# Side-chain swaps in a minibinder against a NifU domain protein

The target was a bacterial NIF system FeS cluster assembly NifU N-terminal domain-containing protein.

Target sequence: MFSEAVLDHFRNPRNAGELPGATATVEVSNPVCGDILKLAARIVDARIAEVRFLCRGCTTSIACASVLTERLTGRTPAEARSITAESLSEALGQLPGATFHGAQLAADAAHALLQRLDSNNR

Starting minibinder: GKPGIDIREMVEIAKRNPRFFLVEPPSKIEEAKEAVEKVKEKYPEQYREYESLRDELFEDARRKGYSEEEAERIYLRIAHHFYEIVELEQ

Predicted starting complex, target first:
Amino acid sequence: MFSEAVLDHFRNPRNAGELPGATATVEVSNPVCGDILKLAARIVDARIAEVRFLCRGCTTSIACASVLTERLTGRTPAEARSITAESLSEALGQLPGATFHGAQLAADAAHALLQRLDSNNR
Amino acid sequence: GKPGIDIREMVEIAKRNPRFFLVEPPSKIEEAKEAVEKVKEKYPEQYREYESLRDELFEDARRKGYSEEEAERIYLRIAHHFYEIVELEQ
């Protein structure tokens, strides 16, 4: 049974949409299954002040991306490094193995975002 | 047990966030078509609802500027997401 958290985040994705004026925008994909996740963040005072996502993918990819945006908001990039596919899966009540790729995609997006922010430190 | 979501709710979700239902790879479109057949076989009442809501979905998509092809892809993905959810709810 999908957790209530998965269904909630699928029904009402948090922070869905574009982010005008983003400090960094990244896009990750799984070409085998066709899932695509675009993630954009605005940094204010060394913290992730706002995050938006757009995801074209399976139910769990959308839910994972939604949770990810909540976990990123308010954190410094350094604090955000603790986000892993496993931590996203746990927040959603432990994803079945067949759906874990959604957590991996979201974690990949977070990693790409943090790497882009490090590159922008100039 | 009974599904945690039904087709009517899935249509309403798709109407709120149609961009989440557009998937580009041809392999994913074929998976969605297979899911429609599984829904017809295993969830016939939900399949009837799915068919009855097609015109509503296409009208909504057209008003939002989606092409007929895009509306068809969104419609297929509705059944695909429904099947994914109900089959993973053991």

All structures and binding effects described here were computed, and none were measured.

## R19->L, E24->T and K28->Y

The first mutant combined the binder loop swaps R19->L and E24->T with K28->Y in helix 2, and came out behind the starting design in the prediction. The loop swaps removed salt bridges to target E18 and R56. Y28 traded a hydrogen bond to the target's C33 backbone for one to D35 and a contact with G57. The lost charge pairs may have mattered, but the three effects could not be separated.

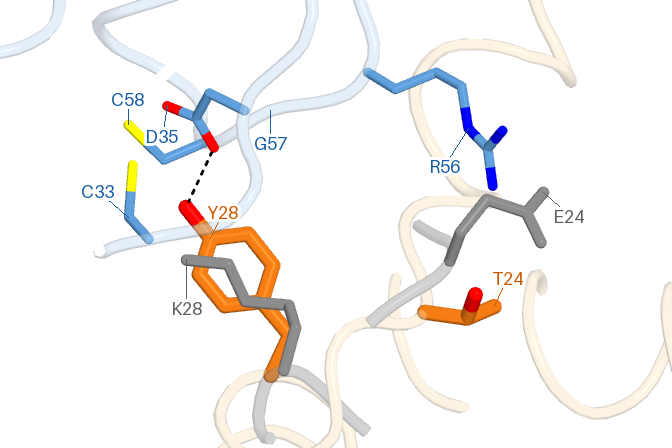
K28->Y and E24->T, with old side chains in gray, new ones in orange, and target residues including C33, D35 and R56 in blue. Each close-up shows one of several predicted models, with close polar atoms joined by dashes; only those that persist from model to model count as bonds in the text.

## R16->M, F20->V and I85->V

Together, R16->M, F20->V and I85->V were predicted to impair binding severely. Binder R16 had hydrogen-bonded to the target's R11 backbone, while F20 and I85 had each covered a largely hydrophobic patch. The mutant could not be placed reliably on the target. Smaller valines may have underfilled both patches, though no single swap could be blamed.

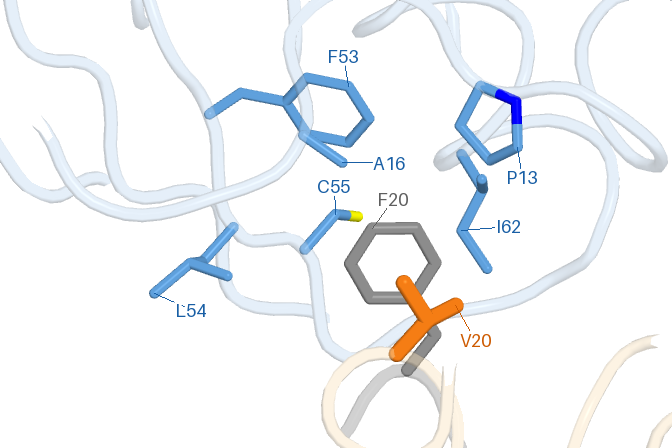
F20->V among target P13, A16, F53, L54, C55 and I62.

## E9->Q

E9->Q, in binder helix 1, was predicted to be damaging. Glutamate had rested against target R11 and formed a salt bridge with it, whereas glutamine only grazed it. Since the two are similar in size, the negative charge was probably what counted.

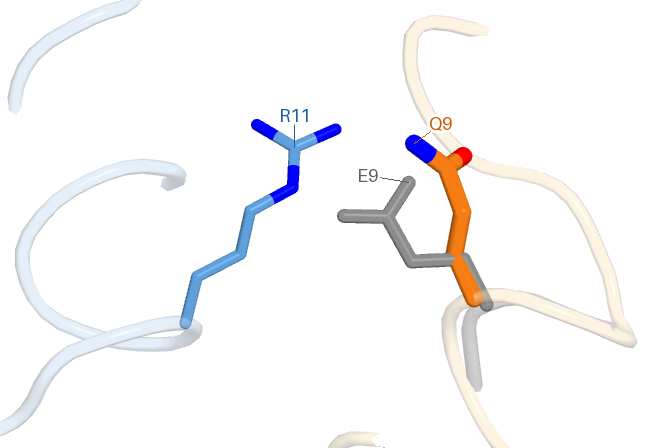
E9->Q beside target R11.

## L22->W, R77->E and E84->N

The mutant carrying L22->W, R77->E and E84->N fell behind in the prediction. In the binder's loop, tryptophan kept leucine's contact with target R56. In helix 4, position 77 lost its hydrogen bond to the target's G57 backbone, and position 84 its hold on C58 and T59. Those losses offered a plausible explanation, though the swaps came as a group.

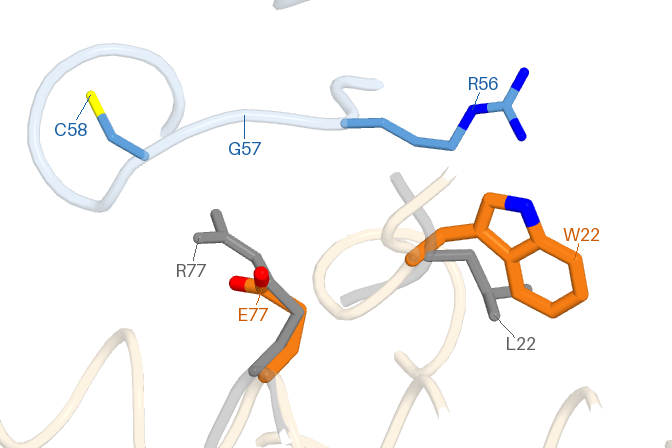
L22->W and R77->E near target R56, G57 and C58.

## I13->E

The prediction put I13->E, in binder helix 1, far behind the starting design. Isoleucine had lain against target F10 and R11; with glutamate, no trustworthy bound arrangement emerged. Burying a charge beside an aromatic ring was likely costly, even with an arginine nearby.

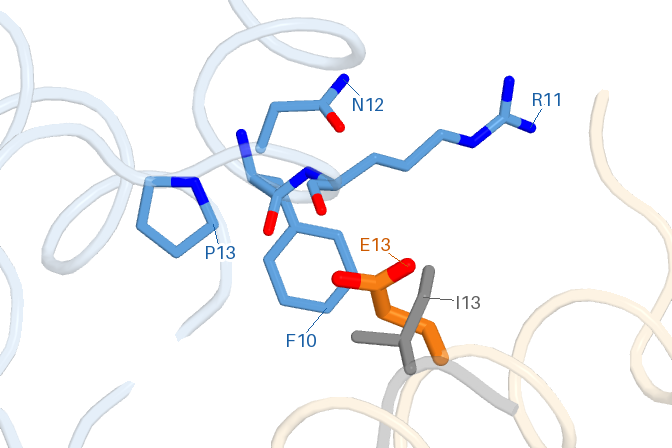
I13->E beside target F10, R11, N12 and P13.

## F20->L

The binder loop swap F20->L was predicted to improve binding, and this mutant became the incumbent. Leucine met the same target residues as phenylalanine: P13, A16, F53, L54 and I62. Nearby, binder N17 and R19 gained close contacts with target P13 and E18, although binder H81 lost a hydrogen bond to the G57 backbone. A more compact hydrophobic side chain may have let the loop settle better.

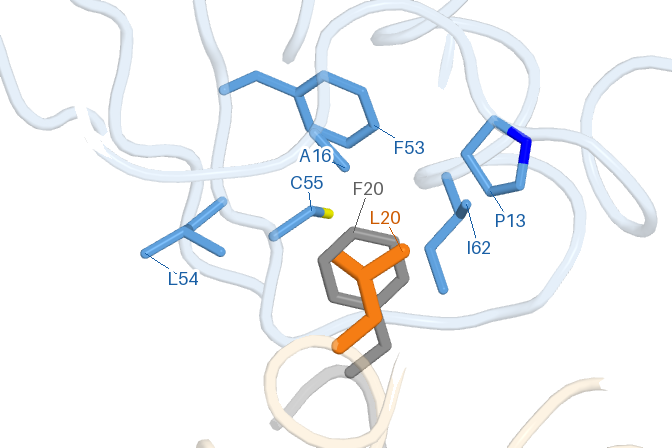
F20->L among target P13, A16, F53, L54, C55 and I62.

## R19->Y

R19->Y, next door in the binder loop, came out behind the new incumbent in the prediction. Tyrosine kept the contact with target L54 and reached A16, but gave up both the contact and the salt bridge with E18. A rigid ring may have suited this spot less than a flexible polar chain.

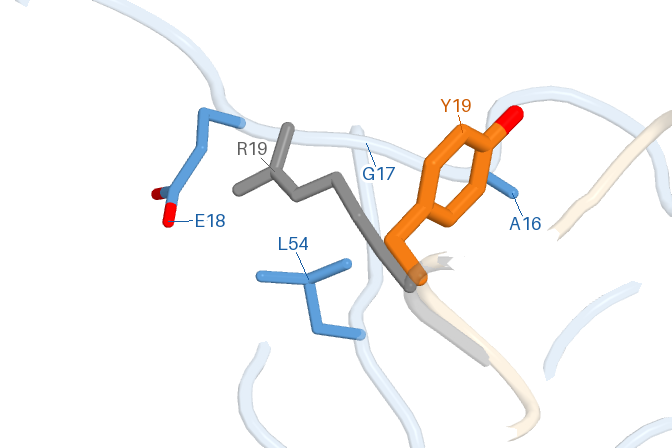
R19->Y near target A16, G17, E18 and L54.

## E84->V

In binder helix 4, E84->V was predicted to impair binding. Glutamate had leaned on target C58 and hydrogen-bonded to both the backbone and side chain of T59. Valine, whose side chain cannot make such bonds, merely brushed target F2, suggesting that this position needed a long hydrogen-bond acceptor.

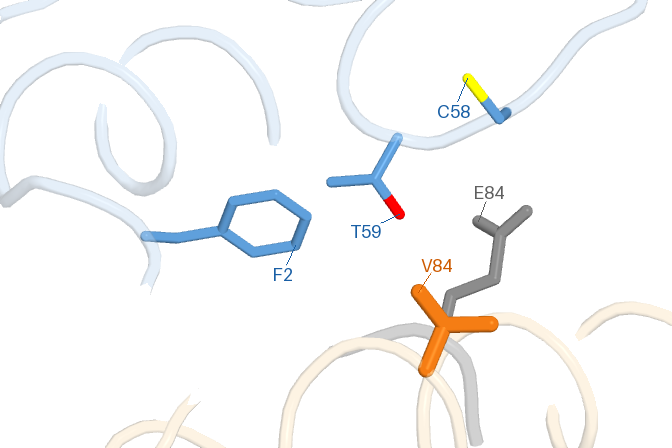
E84->V near target F2, C58 and T59.

## I85->Y

I85->Y, also in helix 4, was predicted to be tolerated, and the incumbent stayed. Tyrosine retained target F2, L7 and T59 but lost F10. Binder I5 picked up contacts with target L7, F10 and R11, while binder R19 and K28 lost interactions. The gains and losses may have cancelled.

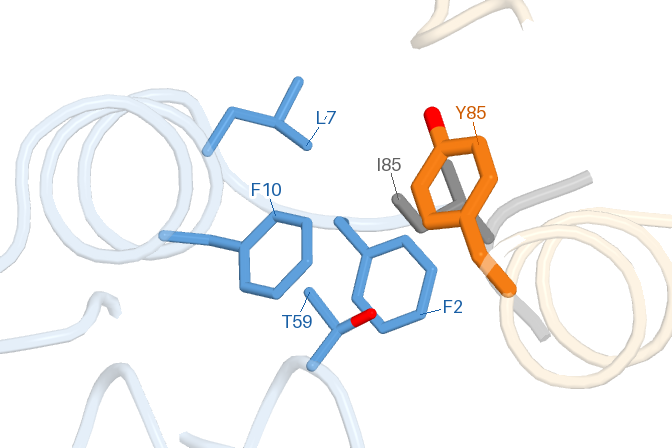
I85->Y among target F2, L7, F10 and T59.

## H81->S

The helix 4 swap H81->S was damaging in the prediction. The binder's histidine had nestled against target F10, C58 and T59, hydrogen-bonding to the last. Serine made only faint contact with F10 and T59. Although polar, it was probably too short to span the gap.

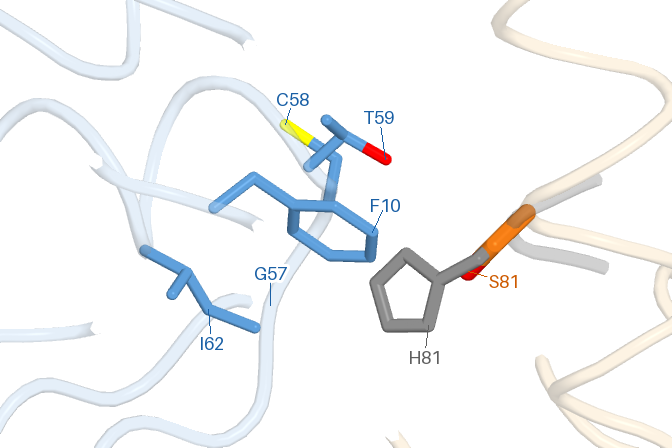
H81->S near target F10, G57, C58, T59 and I62.

## F21->V

With F21->V in the binder loop, predicted binding was greatly impaired. Phenylalanine had only skimmed target F10, and valine made no lasting contact; binder R19 also lost its close fit against target E18. These small changes did not explain so large an effect. Perhaps the ring supported the loop's own shape.

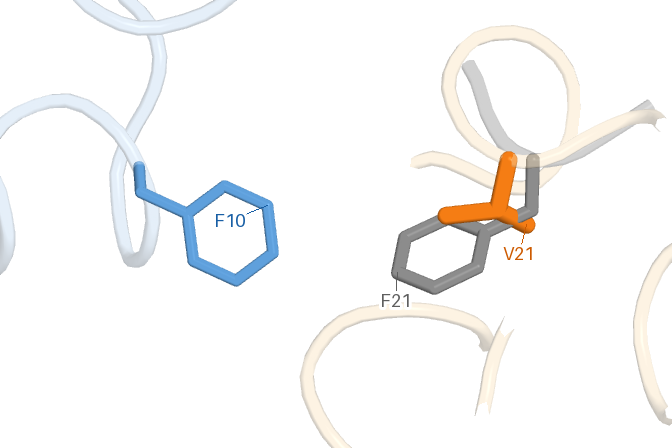
F21->V beside target F10.

## M10->V, R77->K and E89->N

Combining M10->V, R77->K and E89->N was predicted to be advantageous, and all three were carried forward. In binder helix 1, V10 touched target F10 more lightly than methionine had. K77 preserved the hydrogen bond to the target's G57 backbone. Near the binder's end, N89 replaced a firm contact with target M1 with glancing ones to M1 and F2. These contacts neither explained the gain nor singled out a swap.

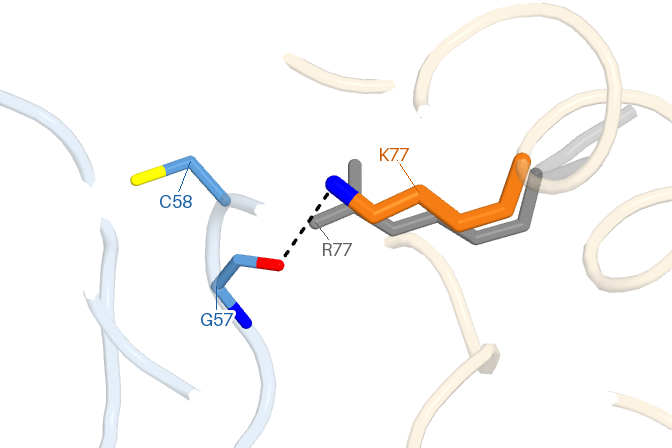
R77->K beside target G57 and C58.

## K28->G

K28->G, in binder helix 2, came out level with the incumbent in the prediction and was not kept. Lysine had hydrogen-bonded to the target's C33 backbone, touched G34 and formed a salt bridge with D35. Glycine did none of this. Polar contacts compete with water, so these may have contributed little overall.

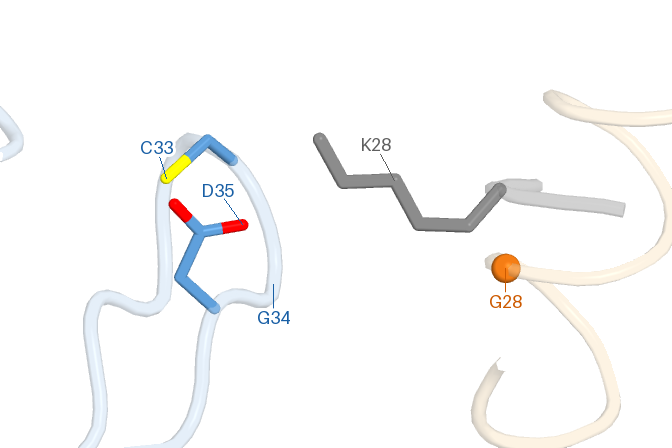
K28->G near target C33, G34 and D35.

## G4->Q

G4->Q, in the binder's opening loop, came out ahead in the prediction and joined the incumbent. Glycine had offered only a backbone hydrogen bond to target R11. Glutamine kept it, reached target M1, F2 and L7, and hydrogen-bonded to the F2 backbone. The gain likely came from enlarging the interface while preserving what was there.

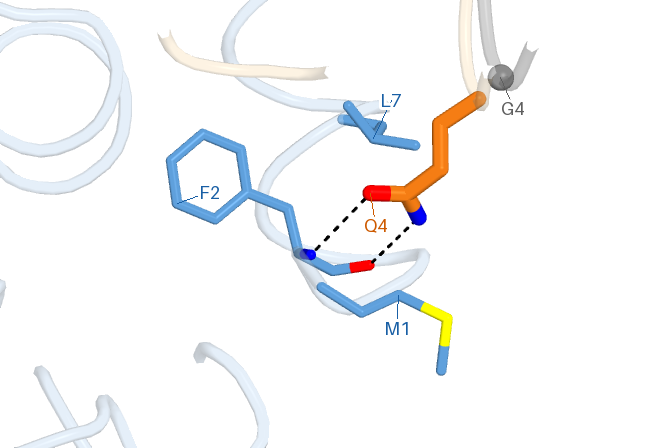
G4->Q beside target M1, F2 and L7.

## K40->R

Predicted binding was essentially unchanged by K40->R in binder helix 2, so the incumbent stood. Neither side chain made sustained contact with the target, and the swap conserved the positive charge.

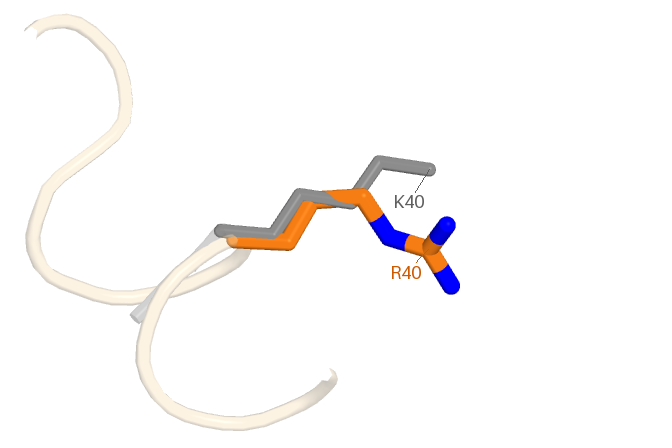
K40->R, with no target residue close enough to draw.

## R19->E

The charge reversal R19->E was predicted to be tolerated, but was not adopted. Glutamate lost the pairing with target E18, kept the L54 contact and gained a backbone hydrogen bond to target R56. The salt bridge therefore looked replaceable, and its loss alone seemed insufficient to explain the tyrosine result.

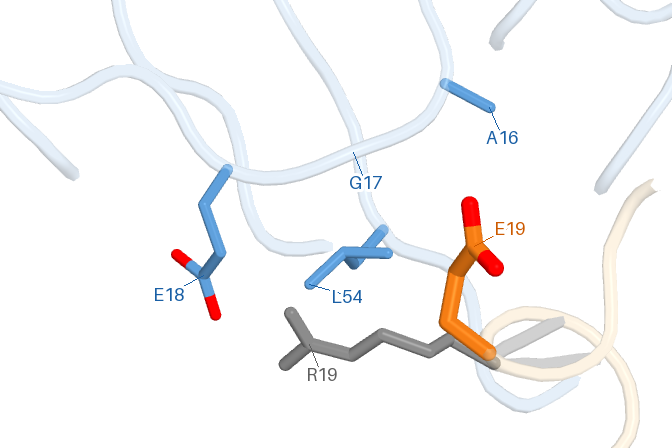
R19->E near target A16, G17, E18 and L54.

## L20->G

L20->G was predicted to be highly damaging. The binder's leucine had filled the space between target P13, A16, F53, L54, C55 and I62. Glycine left only marginal contacts, and binder N17 lost touch with target P13. Removing the side chain probably emptied the pocket and loosened the loop.

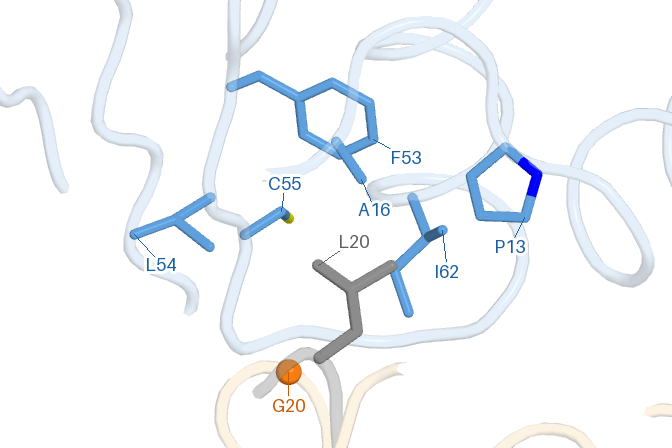
L20->G among target P13, A16, F53, L54, C55 and I62.

## N17->H

The binder loop swap N17->H finished about even with the incumbent in the prediction and was left out. Asparagine and histidine both rested against target P13, which apparently accommodated either shape.

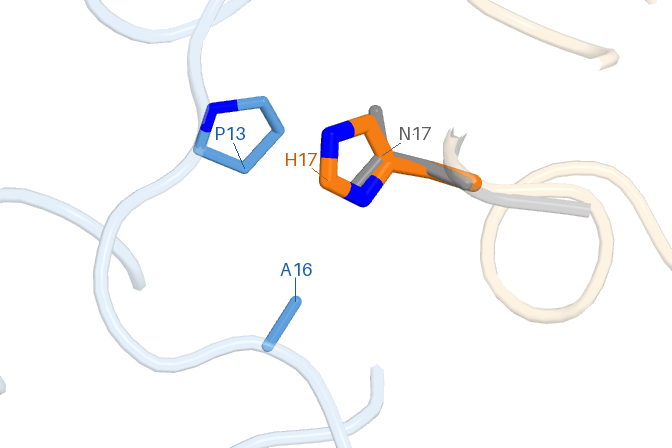
N17->H beside target P13 and A16.

## The final design

The best design carried G4->Q, M10->V, F20->L, R77->K and E89->N, and came out far ahead of the start in the prediction, with a confidently modelled interface.

Final sequence: GKPQIDIREVVEIAKRNPRLFLVEPPSKIEEAKEAVEKVKEKYPEQYREYESLRDELFEDARRKGYSEEEAERIYLKIAHHFYEIVELNQ

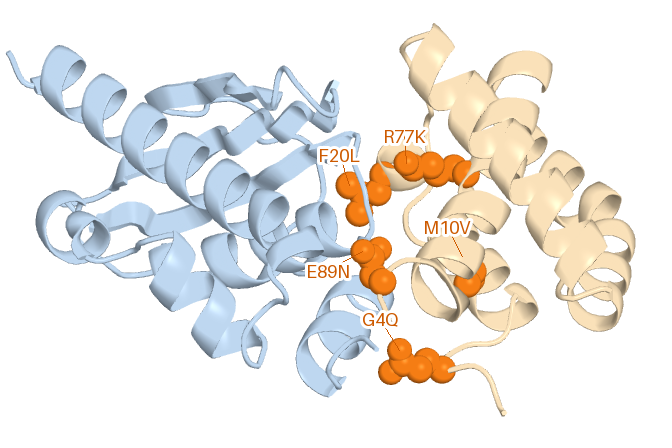
The final complex, with the target pale blue, the binder pale orange and side chains that differ from the start as orange spheres.

## What this target wants from a binder

The predictions favored hydrophobic anchors in two areas. At binder position 20, leucine suited the pocket around target F53, L54 and I62 better than phenylalanine, and far better than glycine. On the surface around target F2, L7 and F10, they favored nonpolar I13 and accepted isoleucine or tyrosine at binder position 85. Binder F21 also appeared worth keeping, despite its modest contact.

Around these anchors, the predictions favored polar side chains with enough reach: binder E9 for target R11, binder H81 and E84 for target C58 and T59, and binder Q4 for the target's N-terminus. Binder positions 17, 28 and 40 tolerated the single swaps tried, while 19 accepted either charge but not tyrosine.

The changes to avoid in the binder, as modelled, were a negative charge at 13, small side chains at 20, 21 or 81, and loss of the glutamate at 9 or 84.